Changing a nanobody against a phage head-tail joining protein

Our target was a phage head-tail joining protein, or possibly one domain of it. The site lay mostly along its strands and took in neighbouring loops.

Target sequence: MRKNKYNPARFDKRIQILEYTKTSDGGGGYEEVLIPILNVWANIHPLHGRELYQAQQIQAQVSHKITIRYSNKVNRSHVVFFNDKYYNIQYIVNVNEANKTLELHVLERQ

Starting nanobody: QVQLVESGGGLVQVGGSLRLSCVVSGSTSDDDAEGWYRQAPGKRREMVADIMNGKTPIYAGSVKGRFTISRDNAKKTSYLQMNNVKPEDTGVYYCRLLDDDSYWGQGTQVTVSS

Folding the sequences together gives this model.
């Protein structure tokens, strides 16, 4: 029997999607700050070994695959925040183009 | 249904202090992001302070060191302590709760006068 790919039980981590926004810096200019725009449940899968090597051969530098339910509000300019760490979104996959599940392929900021 | 009610706005003199409160009612989680945003006349709404993931405060550079955001989880209330206010702090202040979606209060006016 085939498991449903967006079974809620496997999405057990609460992450925030952050968006760069401009705000006054207090000195007559502006700065970009990251603000939270979405709170979502996610599966977080660190890449290592063979998976990491394969990702590097085909696509941009990626450290984790983060899977969420489909949202039309998430794009490559956003940043993931989880457990006091920031992850840059390198690319996004709409699994099977079905509008059910998004895979965020991300690189942890150091 | 989630409802947010701001209070504490009003007139304050330059250099003075004001404390805003936002009471959240309805079904919420302690790990929701709660924050304060403001809209000055002729400007877009901008972040003032936010508590990311219910525990990590962030501030706009224009208020850092002068404003403090905090939350009382038992009372489901967030606070924005505004110290050493400046004319540029004038605007409508909105509290925002980020659950799956954003919920906004109706806003409270803060006016800084000399």
């Amino acid at each position: 029997m085939r498991k449903n790919k967006y079974n809620p039980a496997r999405f057990d981590k609460r992450i925030q999607i952050l968006e760069y926004t401009k705000t006054s810096d207090g000195g007559g200019g502006y700065e970009e700050v990251l603000i939270p725009i979405l709170n979502v449940w996610a599966n977080i899968h660190p890449l290592h070994g063979r998976e990491l090597y394969q990702a590097q051969q085909i696509q941009a530098q990626v450290s984790h695959k983060i899977t969420i339910r489909y949202s039309n509000k998430v794009n490559r300019s956003h940043v993931v925040f989880f457990n006091d760490k920031y992850y840059n979104i390198q690319y996004i996959v709409n699994v099977n183009e079905a509008n059910k599940t998004l895979e965020l392929h991300v690189l942890e900021r150091q | 249904q989630v409802q947010l009610v701001e209070s504490g706005g009003g007139l304050v003199q330059v250099g003075g202090s004001l404390r805003l409160s936002c009471v959240v009612s309805g079904s919420t989680s302690d790990d929701d992001a709660e924050g304060w945003y403001r809209q000055a006349p002729g400007k877009r709404r901008e972040m003032v302070a936010d508590i990311m993931n219910g525990k990590t405060p962030i501030y706009a550079g224009s208020v850092k060191g002068r404003f403090t955001i905090s939350r009382d989880n038992a009372k489901k209330t967030s606070y924005l302590q505004m110290n050493n206010v400046k004319p540029e702090d004038t605007g409508v202040y909105y509290c925002r709760l980020l659950d799956d979606d954003s919920y906004w209060g109706q806003g409270t006016q803060v006016t800084v006068s000399s």

Every structure and binding effect here was computed, and none was measured. Residues are numbered sequentially along each chain, without an antibody numbering scheme. Each step changed the best nanobody so far, called the parent sequence, and only predicted improvements were carried forward.

1. We began with D32E and I58E. In CDR1, Asp32 grazed the target's Arg14 and Asn39, and in CDR2, Ile58 grazed its Leu34 and Pro36. The variant behaved in the model as a severely compromised binder, with no reliable pose. Such light contacts did not explain the loss, and either change could have been responsible.

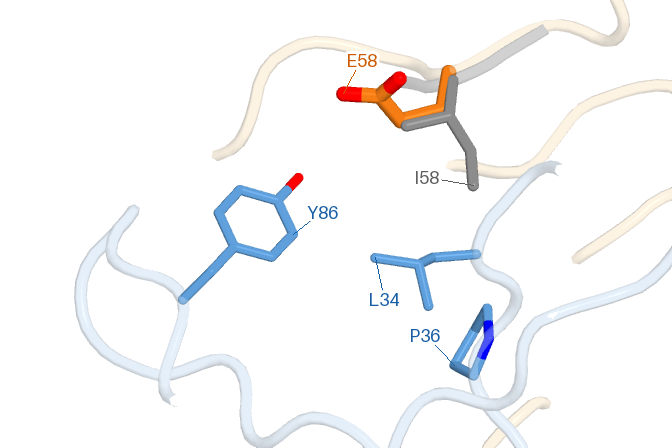
I58E overlaid on the earlier pose near target Leu34, Pro36 and Tyr86, with the old side chain gray, the new one orange and target residues blue. Only one of the repeated predictions is pictured each time, with dashes for its possible hydrogen bonds; the discussion ignores those that don't recur across predictions.

2. Next came N53Y in CDR2. Asn53 rested on target Phe81 and hydrogen-bonded through its backbone to target Gln16. Versus the parent sequence, the variant was predicted to be the weaker binder. Tyrosine kept the backbone bond but leaned on Gln16 instead of Phe81, and the nanobody's Thr56 lost its hydrogen bond to target Asp84. The substitution may have unsettled the loop.

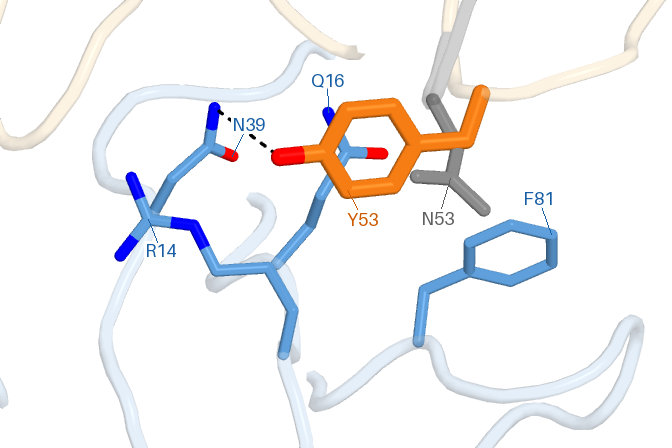
N53Y with target Arg14, Gln16, Asn39 and Phe81.

3. L98F changed a CDR3 leucine that lay along target Pro36, Ile37 and Leu38 and met Asn39 through packing and a backbone hydrogen bond. With L98F, predicted affinity fell sharply. No dependable pose emerged, perhaps because a broad, rigid ring could not fit where leucine had.

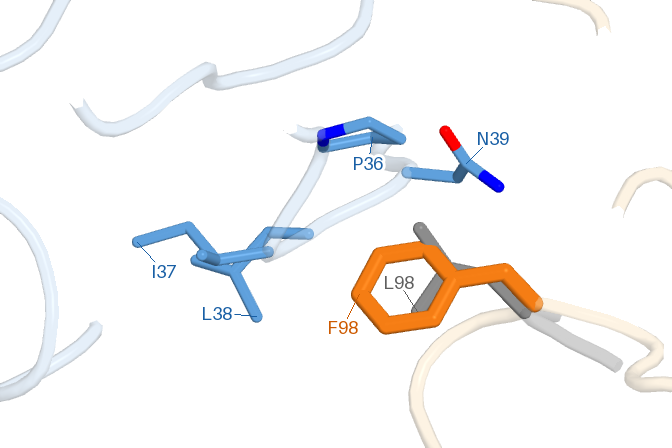
L98F with target Pro36, Ile37, Leu38 and Asn39.

4. This step paired L98I, at the same leucine, with D100R, at a CDR3 aspartate that formed a salt bridge with target Arg14. The model suggested that the pair left affinity about where it was. Isoleucine still covered target Pro36 to Leu38, while the backbone bond to Asn39 passed to the nanobody's Asp99. Arg100 traded the salt bridge for a backbone bond to target Lys73. Both changes seemed tolerable, though their effects could have cancelled.

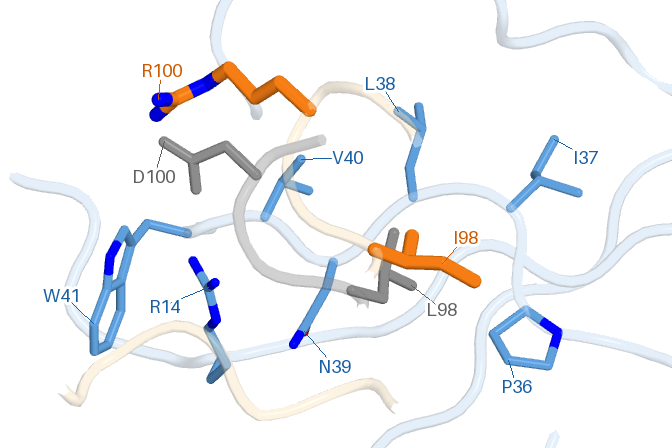
L98I and D100R with target Arg14 and Pro36 through Trp41.

5. A33W and T56P came together. Ala33 in CDR1 sat against target Pro36, while Thr56 in CDR2 touched target Phe81 and hydrogen-bonded to Asp84. The variant behaved as a much poorer binder in the prediction and had no convincing pose. Tryptophan might have crowded Pro36, and proline lacks threonine's hydroxyl, but this step could not separate the two.

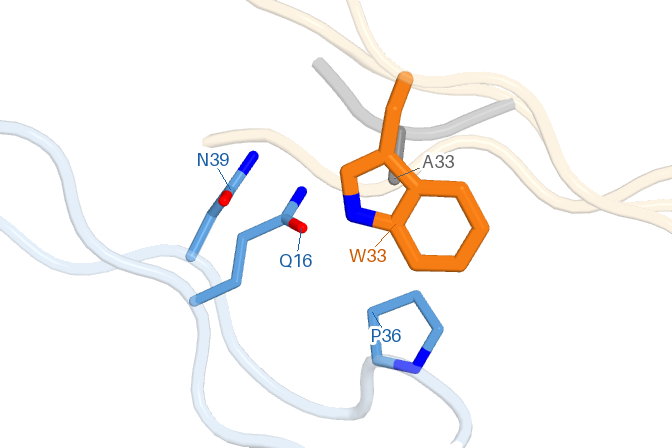
A33W overlaid on the earlier pose near target Gln16, Pro36 and Asn39.

6. N53T returned to the asparagine that contacted target Gln16 and Phe81. Against the parent sequence, this variant was predicted to bind more weakly. Threonine hydrogen-bonded to Gln16 but left Phe81, and the bond from Thr56 to target Asp84 vanished again. Since a small replacement shared tyrosine's problem, loop geometry seemed a likelier cause than bulk.

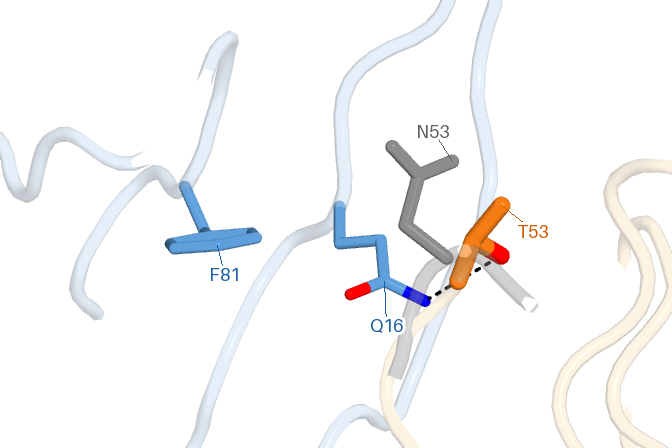
N53T with target Gln16 and Phe81.

7. R96L replaced a CDR3 arginine that hydrogen-bonded to the backbone of target Pro36. With this change, computed affinity dropped steeply, and the model could not place the nanobody with confidence. Leucine's side chain cannot donate a hydrogen bond, so an anchor was probably lost.

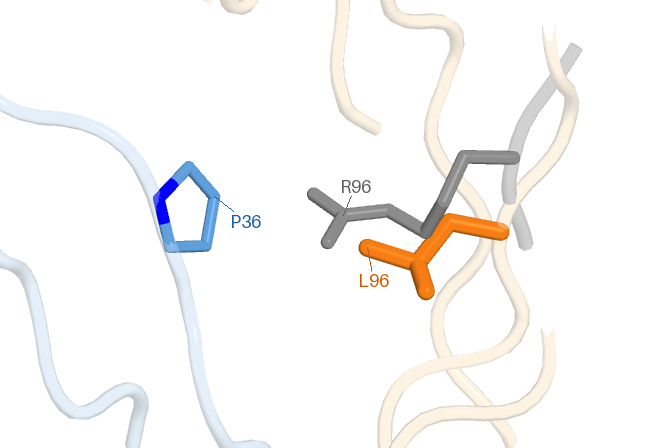
R96L with target Pro36.

8. D100E lengthened by one carbon the aspartate that paired with target Arg14. The model suggested that it left affinity higher than before. Glutamate formed salt bridges with target Lys5 and Arg69 and a backbone bond to Lys73. The nanobody's first two residues also met target Met1 and Arg2, although its Ser62 left target Ser24. The extra reach may have helped the acid find basic partners. D100E entered the parent sequence.

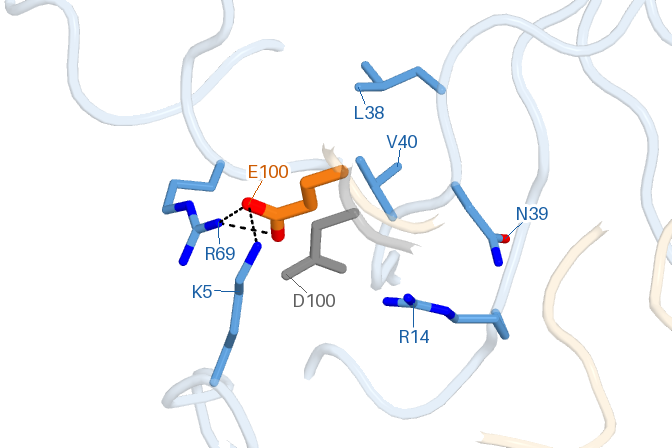
D100E with target Lys5, Arg14, Asn39 and Arg69.

9. T56P was now tried alone, at the threonine touching target Phe81 and Asp84. The variant was modelled as a badly compromised binder, without a trustworthy pose. Proline removes the hydroxyl and constrains the backbone, and either could have disrupted CDR2. It might therefore have accounted for step 5 by itself, leaving A33W unresolved.

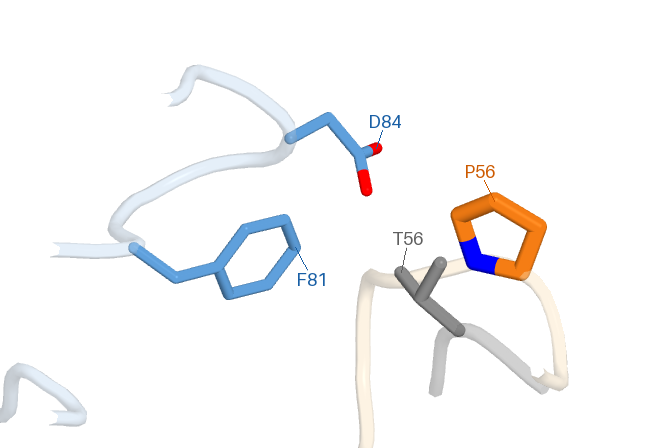
T56P overlaid on the earlier pose near target Phe81 and Asp84.

10. D50V changed a CDR2 aspartate that lay against target Pro36. Versus the parent sequence, the variant was predicted to be about as good a binder. Valine made the same contact, suggesting that this spot called for modest bulk more than charge.

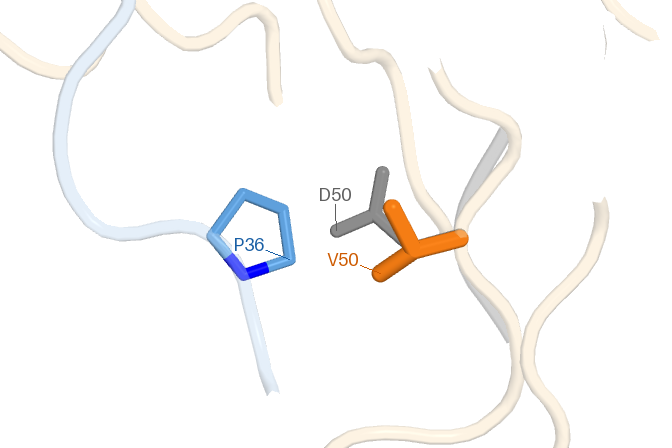
D50V with target Pro36.

11. L98M altered the leucine spanning target Pro36 to Leu38, with its backbone bond to Asn39. Predicted affinity fell. Methionine kept that bond and touched Ile37 and Leu38 but missed Pro36, and the nanobody's Asp101 lost a salt bridge to target Lys73. An unbranched chain apparently fitted this surface less well.

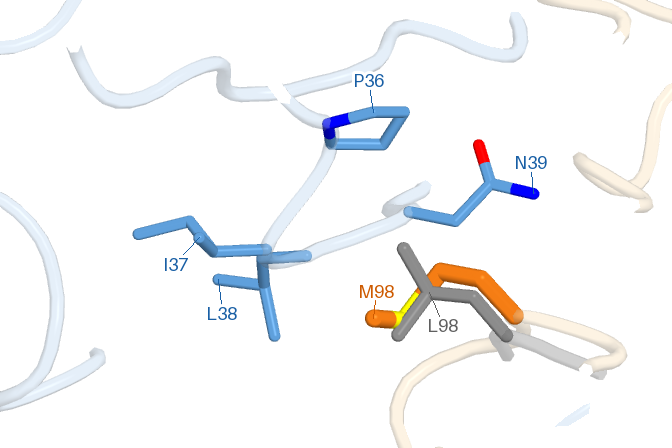
L98M with target Pro36, Ile37, Leu38 and Asn39.

12. L98S was combined with D99E. Leu98 covered the same stretch, and its neighbour Asp99 formed salt bridges with target Arg2 and Arg14 and a backbone bond with Asn39. The model put affinity far lower than before and found no reliable pose. Serine's lack of hydrophobic bulk was a plausible cause, though the longer acid could have contributed.

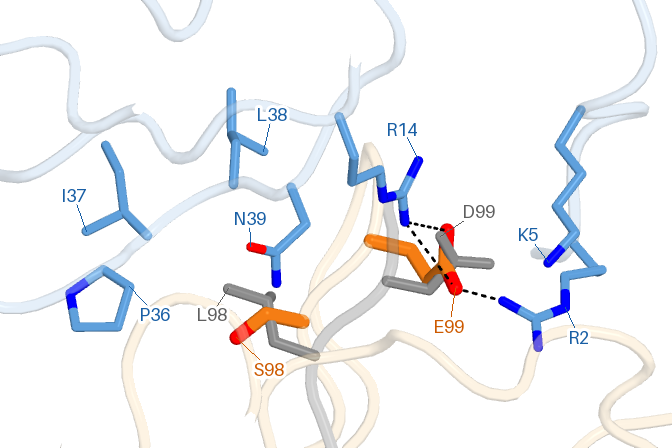
L98S and D99E with target Arg2, Arg14 and Pro36 through Asn39.

13. T28A and L98G trimmed two side chains: Thr28 in CDR1, which only brushed target Arg2, and the leucine along target Pro36 to Leu38. The variant behaved computationally as a far weaker binder, with its pose uncertain. Glycine offers no side chain to pack and loosens the backbone, making it the likelier culprit, but neither change was tested alone.

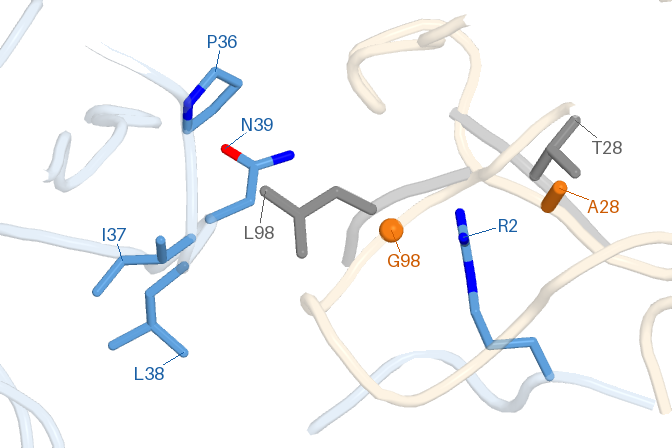
L98G and T28A overlaid on the earlier pose near target Arg2 and Pro36 through Asn39.

14. R96V revisited the arginine bonded to the backbone of target Pro36. Compared with the parent sequence, the variant was predicted to be much the weaker binder. Like leucine, valine gave no credible pose, supporting the inference that this position needed arginine's reach or hydrogen bonding.

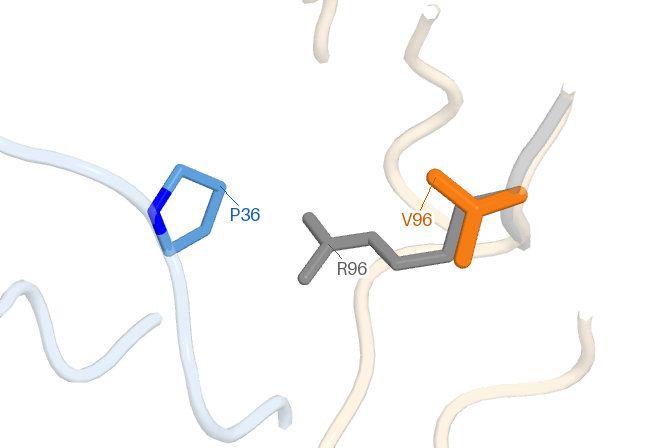
R96V with target Pro36.

15. D101R reversed the charge of a CDR3 aspartate paired with target Lys73. Predicted affinity stayed roughly where it was. Arginine found no lasting partner, while the nanobody's Asp31 gained a salt bridge to target Arg14. The Lys73 pairing was apparently dispensable, or its loss was offset.

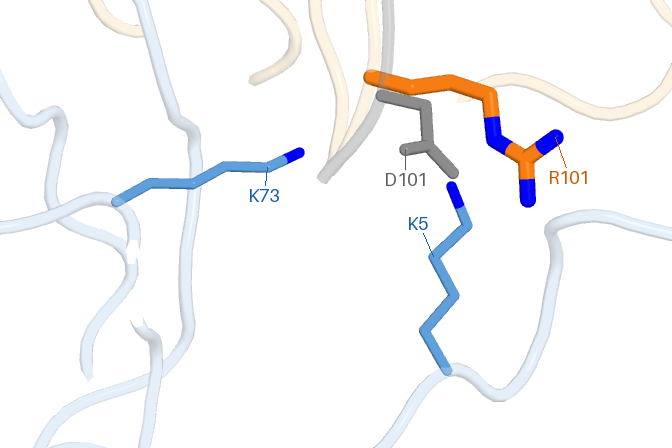
D101R with target Lys5 and Lys73.

16. D99T and S102E both fell in CDR3. Asp99 engaged target Arg2, Arg14 and Asn39, whereas Ser102 had no regular contact. The model suggested that the pair raised affinity. Thr99 only skimmed Arg14 and Asn39, Glu102 had no steady partner, and the nanobody's first residues left the target. Its Asp31 gained a salt bridge to Arg14, but that had also happened in step 15 without a net gain. The contacts thus left the improvement unexplained, and neither change could take sole credit. Both joined the parent sequence.

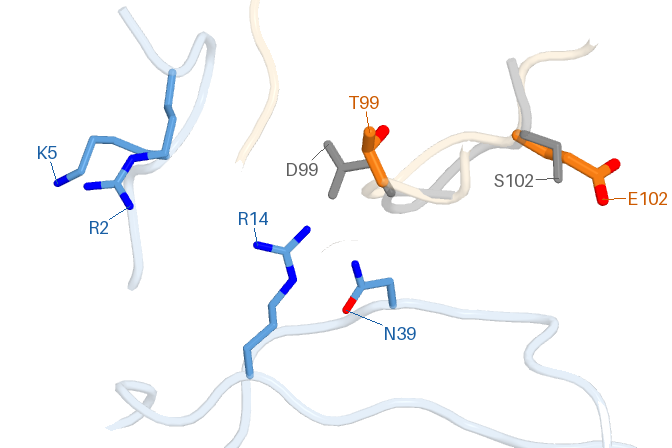
D99T and S102E with target Arg2, Lys5, Arg14 and Asn39.

17. E100Y replaced the glutamate, which in this parent sequence formed a salt bridge with target Arg14 and a hydrogen bond with Trp41. The variant behaved in the model as a roughly equivalent binder. Tyrosine settled against target Val40 instead, so packing may have made up for the lost polar contacts.

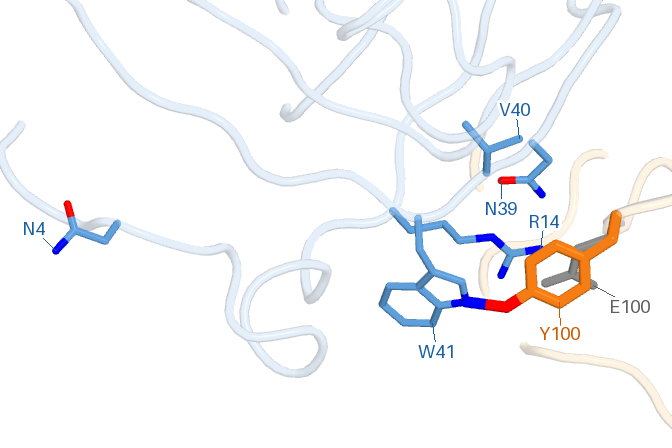
E100Y with target Arg14, Asn39, Val40 and Trp41.

18. N53D came with T99Y. Asn53 contacted target Gln16 and Phe81, and Thr99 lightly touched target Arg14 and Asn39. Versus the parent sequence, the variant was predicted to be the weaker binder. Aspartate kept both contacts and tyrosine stayed peripheral, but Thr56 lost its bond to target Asp84, as with every replacement of Asn53. That pattern pointed to position 53, although T99Y could not be excluded.

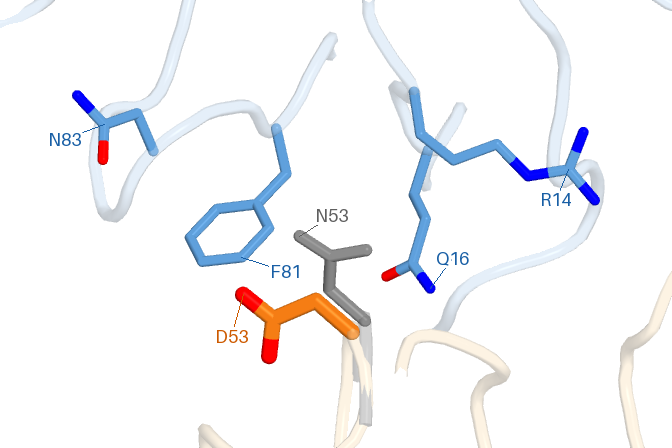
N53D with target Arg14, Gln16, Phe81 and Asn83.

The best design came from step 16 and carried D99T, D100E and S102E. It was predicted to bind far better than the starting nanobody, with moderate confidence in its interface.

Final nanobody: QVQLVESGGGLVQVGGSLRLSCVVSGSTSDDDAEGWYRQAPGKRREMVADIMNGKTPIYAGSVKGRFTISRDNAKKTSYLQMNNVKPEDTGVYYCRLLTEDEYWGQGTQVTVSS

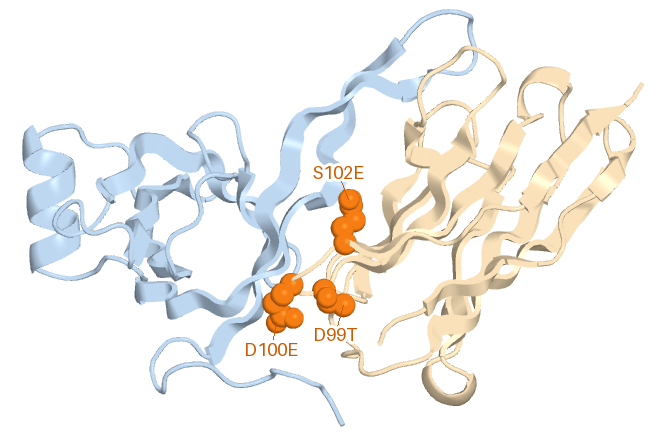
The final complex, with the target pale blue, the nanobody pale orange and the side chains that differ from the start as orange spheres.

So what did this target want? Along its strand from Pro36 to Asn39, the predictions favored arginine at nanobody position 96 and a branched hydrophobic residue at 98, either leucine or possibly isoleucine. Around target Gln16, Phe81 and Asp84, they favored keeping the nanobody's Asn53 and Thr56. Its Met47 and Met52 supplied further hydrophobic packing, though neither was varied.

Near target Arg14, the final model placed the nanobody's acidic Asp31, Asp32 and Glu100. At 100, glutamate was favored over aspartate, but tyrosine later did about as well. Thr99 and Glu102 were favored as a pair, and positions 50 and 101 each tolerated the loss of an acid. The predictions argued against aliphatic residues at 96, proline at 56, replacing Asn53, the D32E and I58E pair, and phenylalanine, methionine or probably very small residues at 98.